The target is a protein adenylyltransferase, possibly a single domain of it: MKKQQIKTGWPKGNIVITKEEILKTLAKDKPELQKQFKVSKIALFGSYARGDQQAGSDVDILVEVDPSIGLDFVTLAERIERLLGVSVDLVSSRAVKPRAMKFIQPELIYV

The starting binder is a nanobody of 119 residues: QVQLQESGGGLVQAGGSLRLSCAASGITLSKYVVAWYRQTPGKQRERIAIITLNGLPLYVDSVKGRFTISRDDAKNTMYLQMNSLIPEDTAVYYCNLDLLEPDSDEDFWGRGTQVTVSS

Predicted complex (target, then binder):
């Protein structure tokens, strides 16, 4: 483990990415994400899926992952951020309450 | 032993063009997210262009369509082609290499190159 200094997260800035670029990038890298992180499904939701995102909006990604992923979930989120160049809210399907899933499910776009 | 060396800055009239270069040694650029930042006095350093891990170039709105980030893997050098420059583009421009390791102490930065756009 490196010293006590903590990286402050993804750098600030409103880099622009489109819905189409997100979906293409995730589809291209999905096999490696499945291999390295045991991801079974990846979907886009939220403002980017609806097409109403603003500059600086986080990209909402839903994943189905093996419960054994543990702390590597953070590493997966950081990897996806570096693939997309923007901040990502990564959500495990297991963590979504059934009531919230009712609102998310119609806008899910699986890759 | 990692070094990033910027070049290509200078004084240019509005509407003009400049090409910035960032040569890297001691590290392979194609393995990392690479970026250009700029900073004006009194403001935070702003990320304006990146090449993602999969080679996708992306920009902020203020430069999209005018600036082009690229990378020459054979020369281990990245570039920023800046066209249609305006006085608001005046800044110190930095190249940056984002490390993938979560426990890295810091990213690598160049020393910066001044770009001044006169009206």
């Amino acid at each position: 483990m490196k010293k006590q200094q903590i990286k402050t997260g993804w750098p600030k800035g409103n880099i622009v990415i489109t819905k189409e670029e997100i979906l293409k990038t995730l589809a291209k890298d999905k096999p490696e994400l499945q291999k390295q992180f045991k991801v079974s499904k990846i979907a886009l939701f939220g403002s980017y899926a609806r097409g109403d995102q603003q500059a600086g909006s986080d990209v909402d990604i839903l994943v189905e992952v093996d419960p054994s992923i543990g702390l590597d979930f953070v590493t997966l989120a950081e990897r996806i951020e570096r693939l997309l160049g923007v901040s990502v809210d990564l959500v495990s399907s297991r963590a979504v309450k059934p009531r919230a899933m009712k609102f998310i499910q119609p806008e899910l776009i699986y890759v | 032993q990692v070094q990033l060396q910027e070049s290509g800055g200078g004084l240019v009239q509005a509407g003009g063009s400049l090409r910035l270069s960032c040569a890297a040694s001691g590290i392979t650029l194609s393995k990392y997210v690479v970026a250009w930042y700029r900073q004006t006095p009194g403001k935070q350093r702003e990320r304006i262009a990146i090449i993602t891990l999969n080679g996708l170039p992306l920009y902020v709105d203020s430069v999209k369509g005018r600036f082009t980030i690229s990378r020459d893997d054979a020369k281990n050098t990245m570039y920023l082609q800046m066209n249609s420059l305006i006085p608001e583009d005046t800044a110190v421009y930095y190249c940056n290499l984002d490390l993938l390791e979560p426990d890295s102490d810091e990213d690598f930065w160049g020393r910066g190159t001044q770009v001044t756009v006169s009206s």

The site spans target loops carrying Trp10 and Asn14 to Ile17, and a helix ending in Arg82, Leu83 and Leu84. The binder's CDR2 lies across both, with backbone hydrogen bonds to target Val16 and Arg82. Its framework touches the loops, while CDR1 and CDR3 converge on target Arg82. Numbering is sequential along each chain and follows no antibody scheme.

All structures and outcomes here are computed predictions, not assay measurements. Each variant mutates the incumbent, the best binder so far.

## Variant 1: positions 100 and 103

In CDR3, the mutations are leucine 100 to valine and aspartate 103 to glycine. Leu100 rests against target Arg82, while Asp103 has no lasting target contact. The pair is predicted to strengthen binding and is carried forward. Val100 keeps the same partner, Gly103 finds none, and binder Asn54 gains a hydrogen bond to target Asp29. A subtle reseating of the binder may explain the gain.

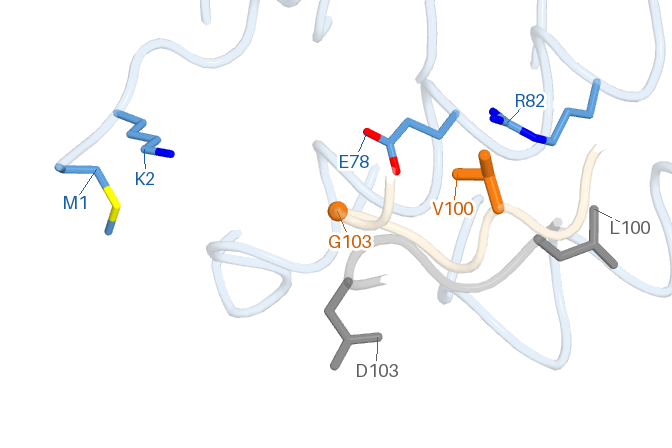
Leucine 100 to valine and aspartate 103 to glycine, with old side chains gray, new ones orange, and target residues, including Glu78 and Arg82, blue. Each close-up shows one of several predicted models, with close polar atoms joined by dashes; the description keeps to bonds found in a majority of the models.

## Variant 2: positions 50 and 56

This variant combines isoleucine 50 to tryptophan with leucine 56 to tyrosine. Ile50 contacts target Ile15, and Leu56 grazes target Ile17, Glu21 and Thr25. Predicted affinity falls sharply, and no reliable pose emerges. Either aromatic ring may be too bulky for the space available.

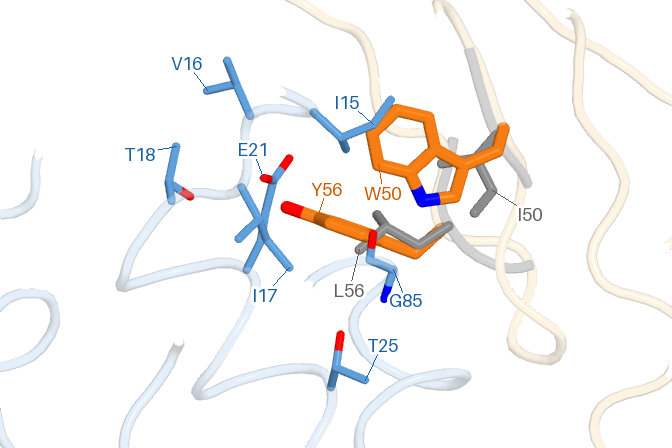
Isoleucine 50 to tryptophan and leucine 56 to tyrosine, overlaid on the incumbent's pose near target Ile15, Ile17 and Glu21.

## Variant 3: positions 50 and 98

Two side chains shrink: isoleucine 50 to glycine and aspartate 98 to alanine. Ile50 lies against target Ile15, and Asp98 forms a salt bridge with target Arg82. The variant comes out far behind in the prediction, with its placement uncertain. It gives up both a hydrophobic contact and a charge pair, and either loss could be responsible.

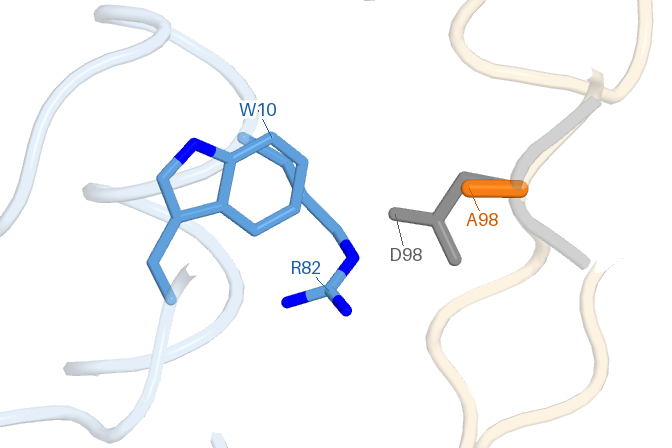
Aspartate 98 to alanine, overlaid on the incumbent's pose with target Trp10 and Arg82.

## Variant 4: positions 53 and 103

Leucine 53 to phenylalanine accompanies glycine 103 to lysine. Leu53 touches target Arg82 and shares a backbone hydrogen bond with it, whereas Gly103 has no regular partner. The combination is computed to be strongly unfavorable. The pose is unresolved, but the ring might crowd the target helix, or the lysine might be repelled by its arginines.

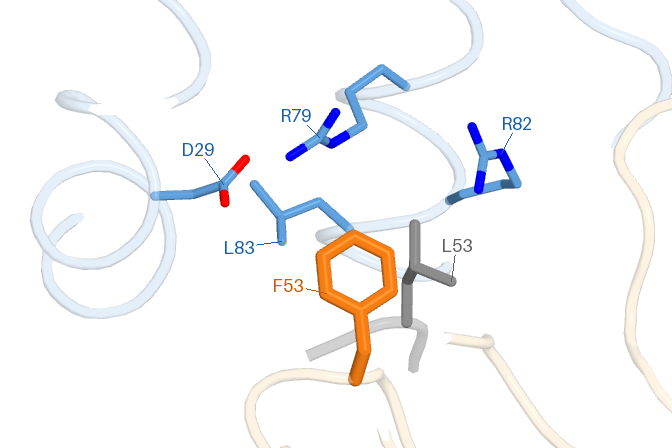
Leucine 53 to phenylalanine beside target Asp29, Arg79, Arg82 and Leu83.

## Variant 5: positions 53 and 59

The mutations are leucine 53 to valine and tyrosine 59 to alanine. The original residues bond, backbone to backbone, with target Arg82 and Val16 respectively. Predicted binding is greatly reduced, and the binder finds no dependable placement. Both replacements can still form backbone bonds, so the old side chains may matter for packing or for holding CDR2 in shape.

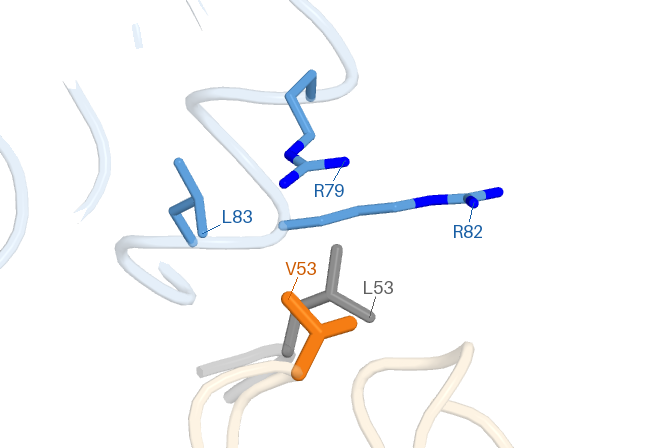
Leucine 53 to valine with target Arg79, Arg82 and Leu83.

## Variant 6: positions 53 and 59

The same partners of target Arg82 and Val16 now change differently: leucine 53 to glycine and tyrosine 59 to phenylalanine. This is predicted to weaken binding severely, leaving no trustworthy complex. Glycine removes a side chain and loosens the backbone, a plausible cause, although the missing tyrosine hydroxyl could also matter.

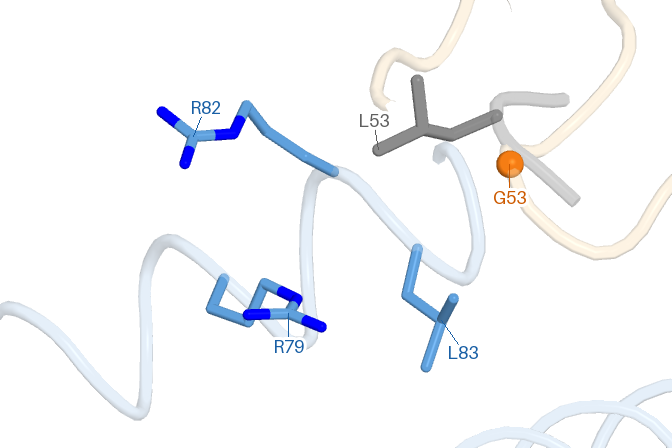
Leucine 53 to glycine near target Arg79, Arg82 and Leu83.

## Variant 7: positions 100 and 103

Valine 100 to proline is paired with glycine 103 to aspartate. Val100 contacts target Arg82, and Gly103 has no stable contact. Predicted binding is essentially unchanged, so the incumbent stays. Pro100 still meets target Arg82, and Asp103 remains unengaged. This variant differs from the start only at position 100 yet matches the incumbent, which suggests that replacing Leu100 matters more than removing Asp103.

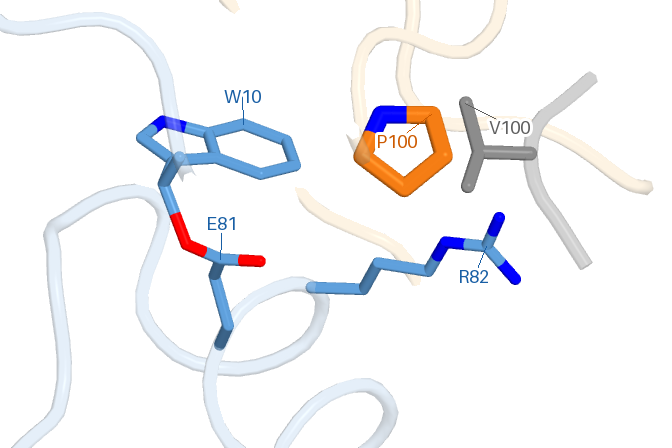
Valine 100 to proline near target Trp10, Glu81 and Arg82, with the incumbent overlaid on the variant's pose.

## Variant 8: positions 50 and 58

Here the mutations are isoleucine 50 to leucine and leucine 58 to isoleucine. Both original residues touch target Ile15, and Leu58 also reaches target Ile17. Predicted affinity falls steeply, and the pose becomes uncertain. These swaps preserve size and hydrophobicity while moving a branch point, so exact shape probably matters at one or both positions.

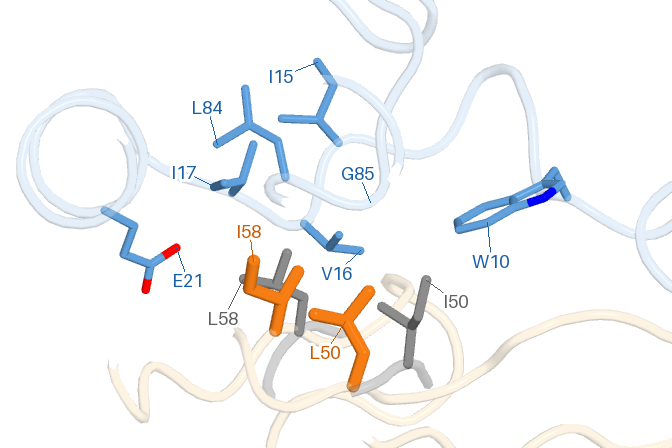
Isoleucine 50 to leucine and leucine 58 to isoleucine around target Trp10, Ile15 and Ile17.

## Variant 9: positions 54 and 107

This variant joins asparagine 54 to leucine with aspartate 107 to glutamate. Asn54 hydrogen bonds to target Asp29 and touches target Leu83, while Asp107 has no persistent contact. It comes out ahead in the prediction and becomes the incumbent.

Leu54 gives up the hydrogen bond but nestles against target Lys28, Asp29 and Leu83. Its neighbor Leu53 gains contacts with target Arg79 and Leu83, and Glu107 stays unengaged. Broader packing probably outweighs a polar bond that must compete with water, since even charged residues offer carbon surface. A contribution from Glu107 cannot be excluded.

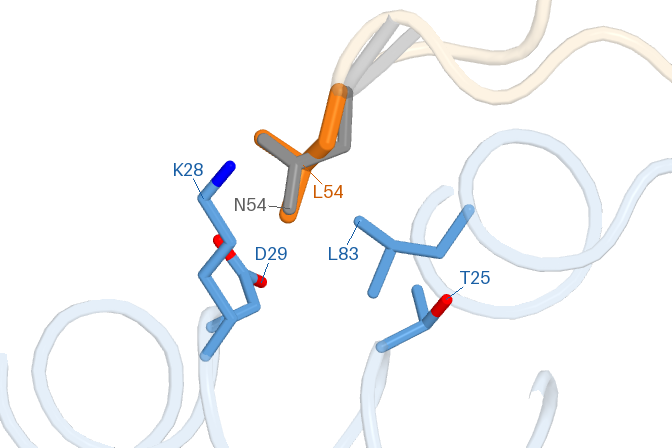
Asparagine 54 to leucine among target Thr25, Lys28, Asp29 and Leu83.

## Variant 10: positions 29 and 104

Leucine 29 to isoleucine in CDR1 accompanies serine 104 to isoleucine in CDR3. Neither original residue touches the target consistently. Predicted affinity rises, and both mutations enter the incumbent. Neither isoleucine makes a lasting contact, but binder Pro102 now rests on target Phe37. An indirect effect on loop shape is possible, though the contacts do not reveal which mutation acts.

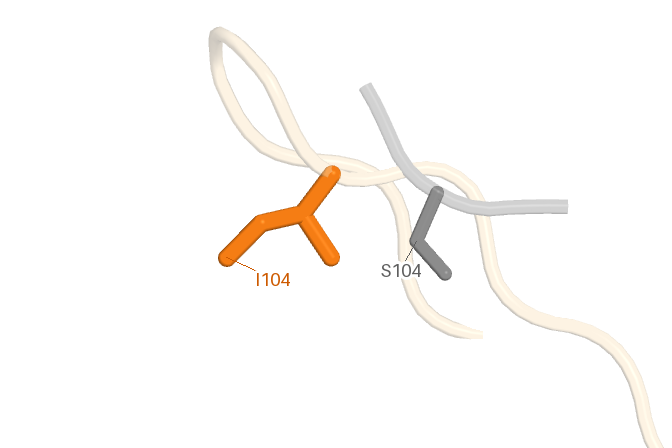
Serine 104 to isoleucine, with no target residue near enough to draw.

## Variant 11: positions 53 and 56

The mutations are leucine 53 to glutamine and leucine 56 to proline. Leu53 now lies against target Arg79, Arg82 and Leu83, and Leu56 against target Glu21. The pair is computed to be highly unfavorable, without a credible pose. Glutamine may pack less well than leucine, while proline may distort the CDR2 backbone.

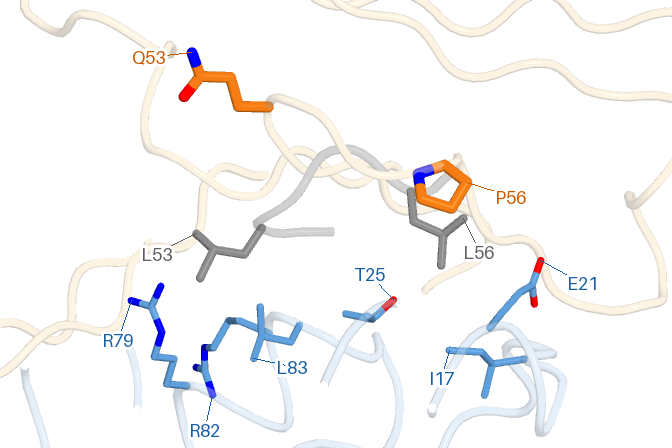
Leucine 53 to glutamine and leucine 56 to proline, overlaid on the incumbent's pose near target Glu21, Arg82 and Leu83.

## Variant 12: positions 58 and 59

Leucine 58 to aspartate comes with tyrosine 59 to lysine. Leu58 covers target Ile15 and Ile17, and Tyr59 pairs with the backbone of target Val16. Predicted binding is drastically reduced, and no clear complex emerges. Placing a charge against two isoleucines probably costs hydration without offering a compensating partner.

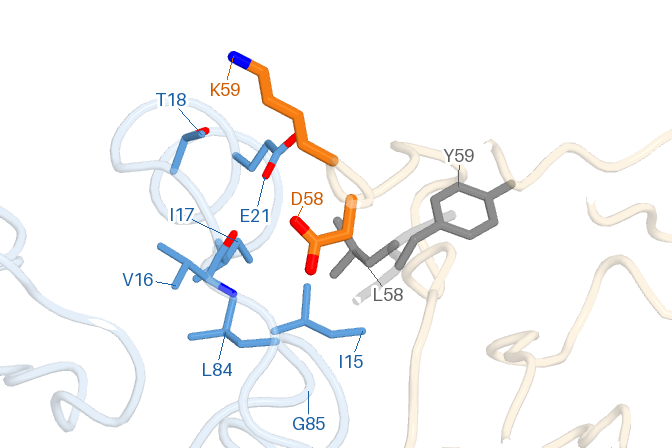
Leucine 58 to aspartate and tyrosine 59 to lysine beside target Ile15, Val16 and Ile17.

## Variant 13: positions 50 and 102

This variant carries isoleucine 50 to tryptophan and proline 102 to glycine. Ile50 contacts target Trp10 and Ile15, while Pro102 contacts target Phe37 and Thr75. In the prediction it lands far behind, with no settled pose. Tryptophan may again fit poorly, and glycine could both remove packing and loosen CDR3.

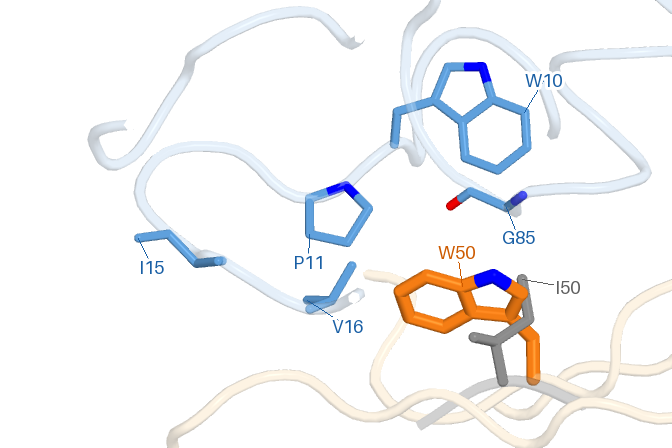
Isoleucine 50 to tryptophan near target Trp10, Ile15 and Gly85.

## Variant 14: positions 53 and 59

Leucine 53 to phenylalanine is combined with tyrosine 59 to aspartate. Leu53 sits on the target helix around Arg82, and Tyr59 bonds to the backbone of target Val16. Predicted affinity falls a long way, leaving the placement unresolved. Phe53 fares similarly with two different partner mutations, which suggests a poor fit without isolating it.

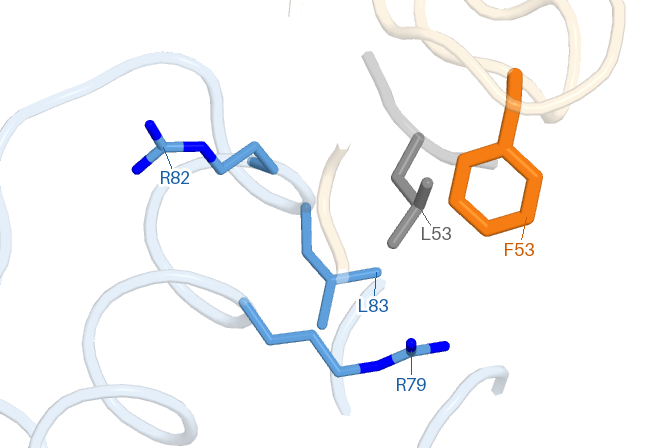
Leucine 53 to phenylalanine, overlaid on the incumbent's pose with target Arg79, Arg82 and Leu83.

## Variant 15: positions 53 and 59

Leucine 53 to glutamine and tyrosine 59 to methionine again alter the backbone partners of target Arg82 and Val16. Together they are predicted to weaken binding greatly, and the new contacts cannot be assigned. These flexible side chains may fail to reproduce the packing that supports the backbone bonds.

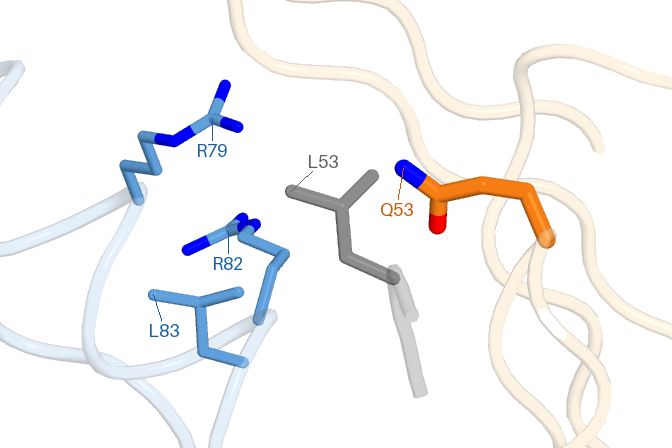
Leucine 53 to glutamine, overlaid on the incumbent's pose beside target Arg79, Arg82 and Leu83.

## Variant 16: positions 56 and 101

The mutations are leucine 56 to phenylalanine and glutamate 101 to leucine. Leu56 leans on target Glu21, and Glu101 only brushes target Thr75. The result is computed to be very unfavorable, with no convincing pose. The ring may crowd the interface, as proposed for Tyr56, or losing the glutamate may disturb CDR3.

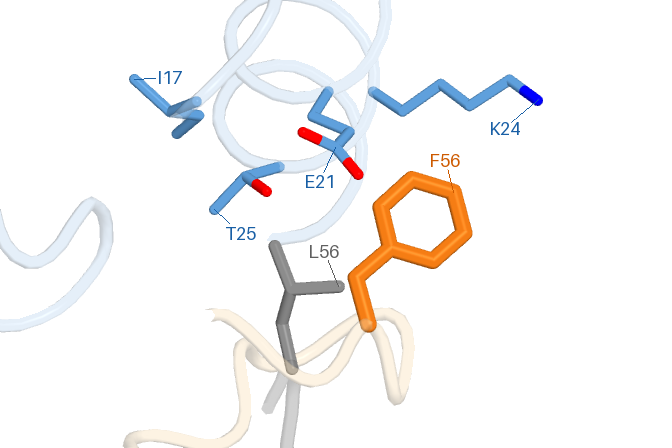
Leucine 56 to phenylalanine near target Ile17, Glu21, Lys24 and Thr25.

## Variant 17: positions 58 and 98

Leucine 58 to phenylalanine accompanies aspartate 98 to histidine. Leu58 touches target Ile15 and Ile17, and Asp98 pairs its charge with target Arg82. Predicted binding is sharply reduced, and the binder's position is unclear. Histidine cannot supply the negative charge for that salt bridge, and phenylalanine may fit the isoleucines poorly. Either could explain the loss.

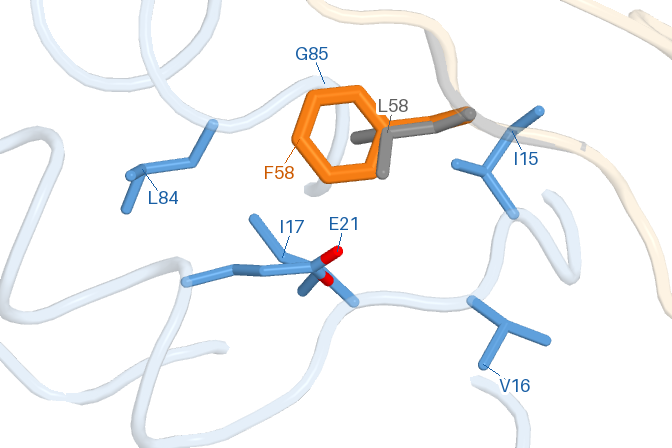
Leucine 58 to phenylalanine, overlaid on the incumbent's pose near target Ile15, Ile17 and Leu84.

## Variant 18: positions 52 and 53

This variant combines threonine 52 to valine with leucine 53 to aspartate. Thr52 touches target Leu83 and hydrogen bonds to its backbone, while Leu53 contacts target Arg79, Arg82 and Leu83. It comes out far behind in the prediction and lacks a reliable pose. Valine has no hydroxyl for the hydrogen bond, and aspartate probably sacrifices packing, whatever attraction the nearby arginines offer.

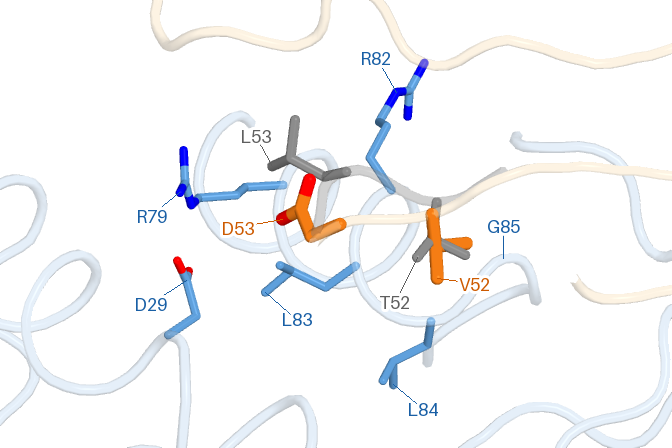
Threonine 52 to valine and leucine 53 to aspartate, overlaid on the incumbent's pose near target Arg79, Arg82 and Leu83.

## What this target wants

The best design is variant 10, whose predicted binding is far better than that of the start. It accumulates Ile29, Leu54, Val100, Gly103, Ile104 and Glu107.

Its sequence is: QVQLQESGGGLVQAGGSLRLSCAASGITISKYVVAWYRQTPGKQRERIAIITLLGLPLYVDSVKGRFTISRDDAKNTMYLQMNSLIPEDTAVYYCNLDLVEPGIDEEFWGRGTQVTVSS

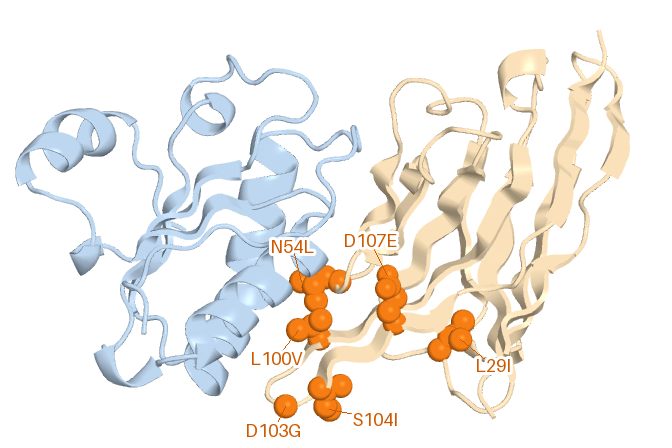
The final complex, with the target pale blue, the binder pale orange and side chains that differ from the start as orange spheres.

The predictions favor a CDR2 with aliphatic side chains of particular shapes. Binder Ile50 meets target Trp10 and Ile15, binder Leu58 covers target Ile15 and Ile17, and binder Leu56 rests on target Glu21. Leucines at binder positions 53 and 54 share target Leu83 and reach the charged residues around it. Hydrogen bonds to the target backbone accompany this packing: binder Arg47, Thr52, Leu53 and Tyr59 engage target Gly85, Leu83, Arg82 and Val16 respectively.

In CDR3, the predictions favor keeping Asp98 opposite target Arg82, a compact valine or proline at position 100, and Pro102 against target Phe37 and Thr75. Position 103 accepts glycine or aspartate. Binder Asp105 sits near target Glu78, a possible repulsion that remains untested.

The predictions disfavor variants with aromatic rings at binder positions 50, 53, 56 or 58, and those that shrink, rebranch or add polarity to this hydrophobic group, or remove the salt bridge. Because the mutations come in pairs, the evidence is stronger for preserving this surface as a whole than for any single residue within it.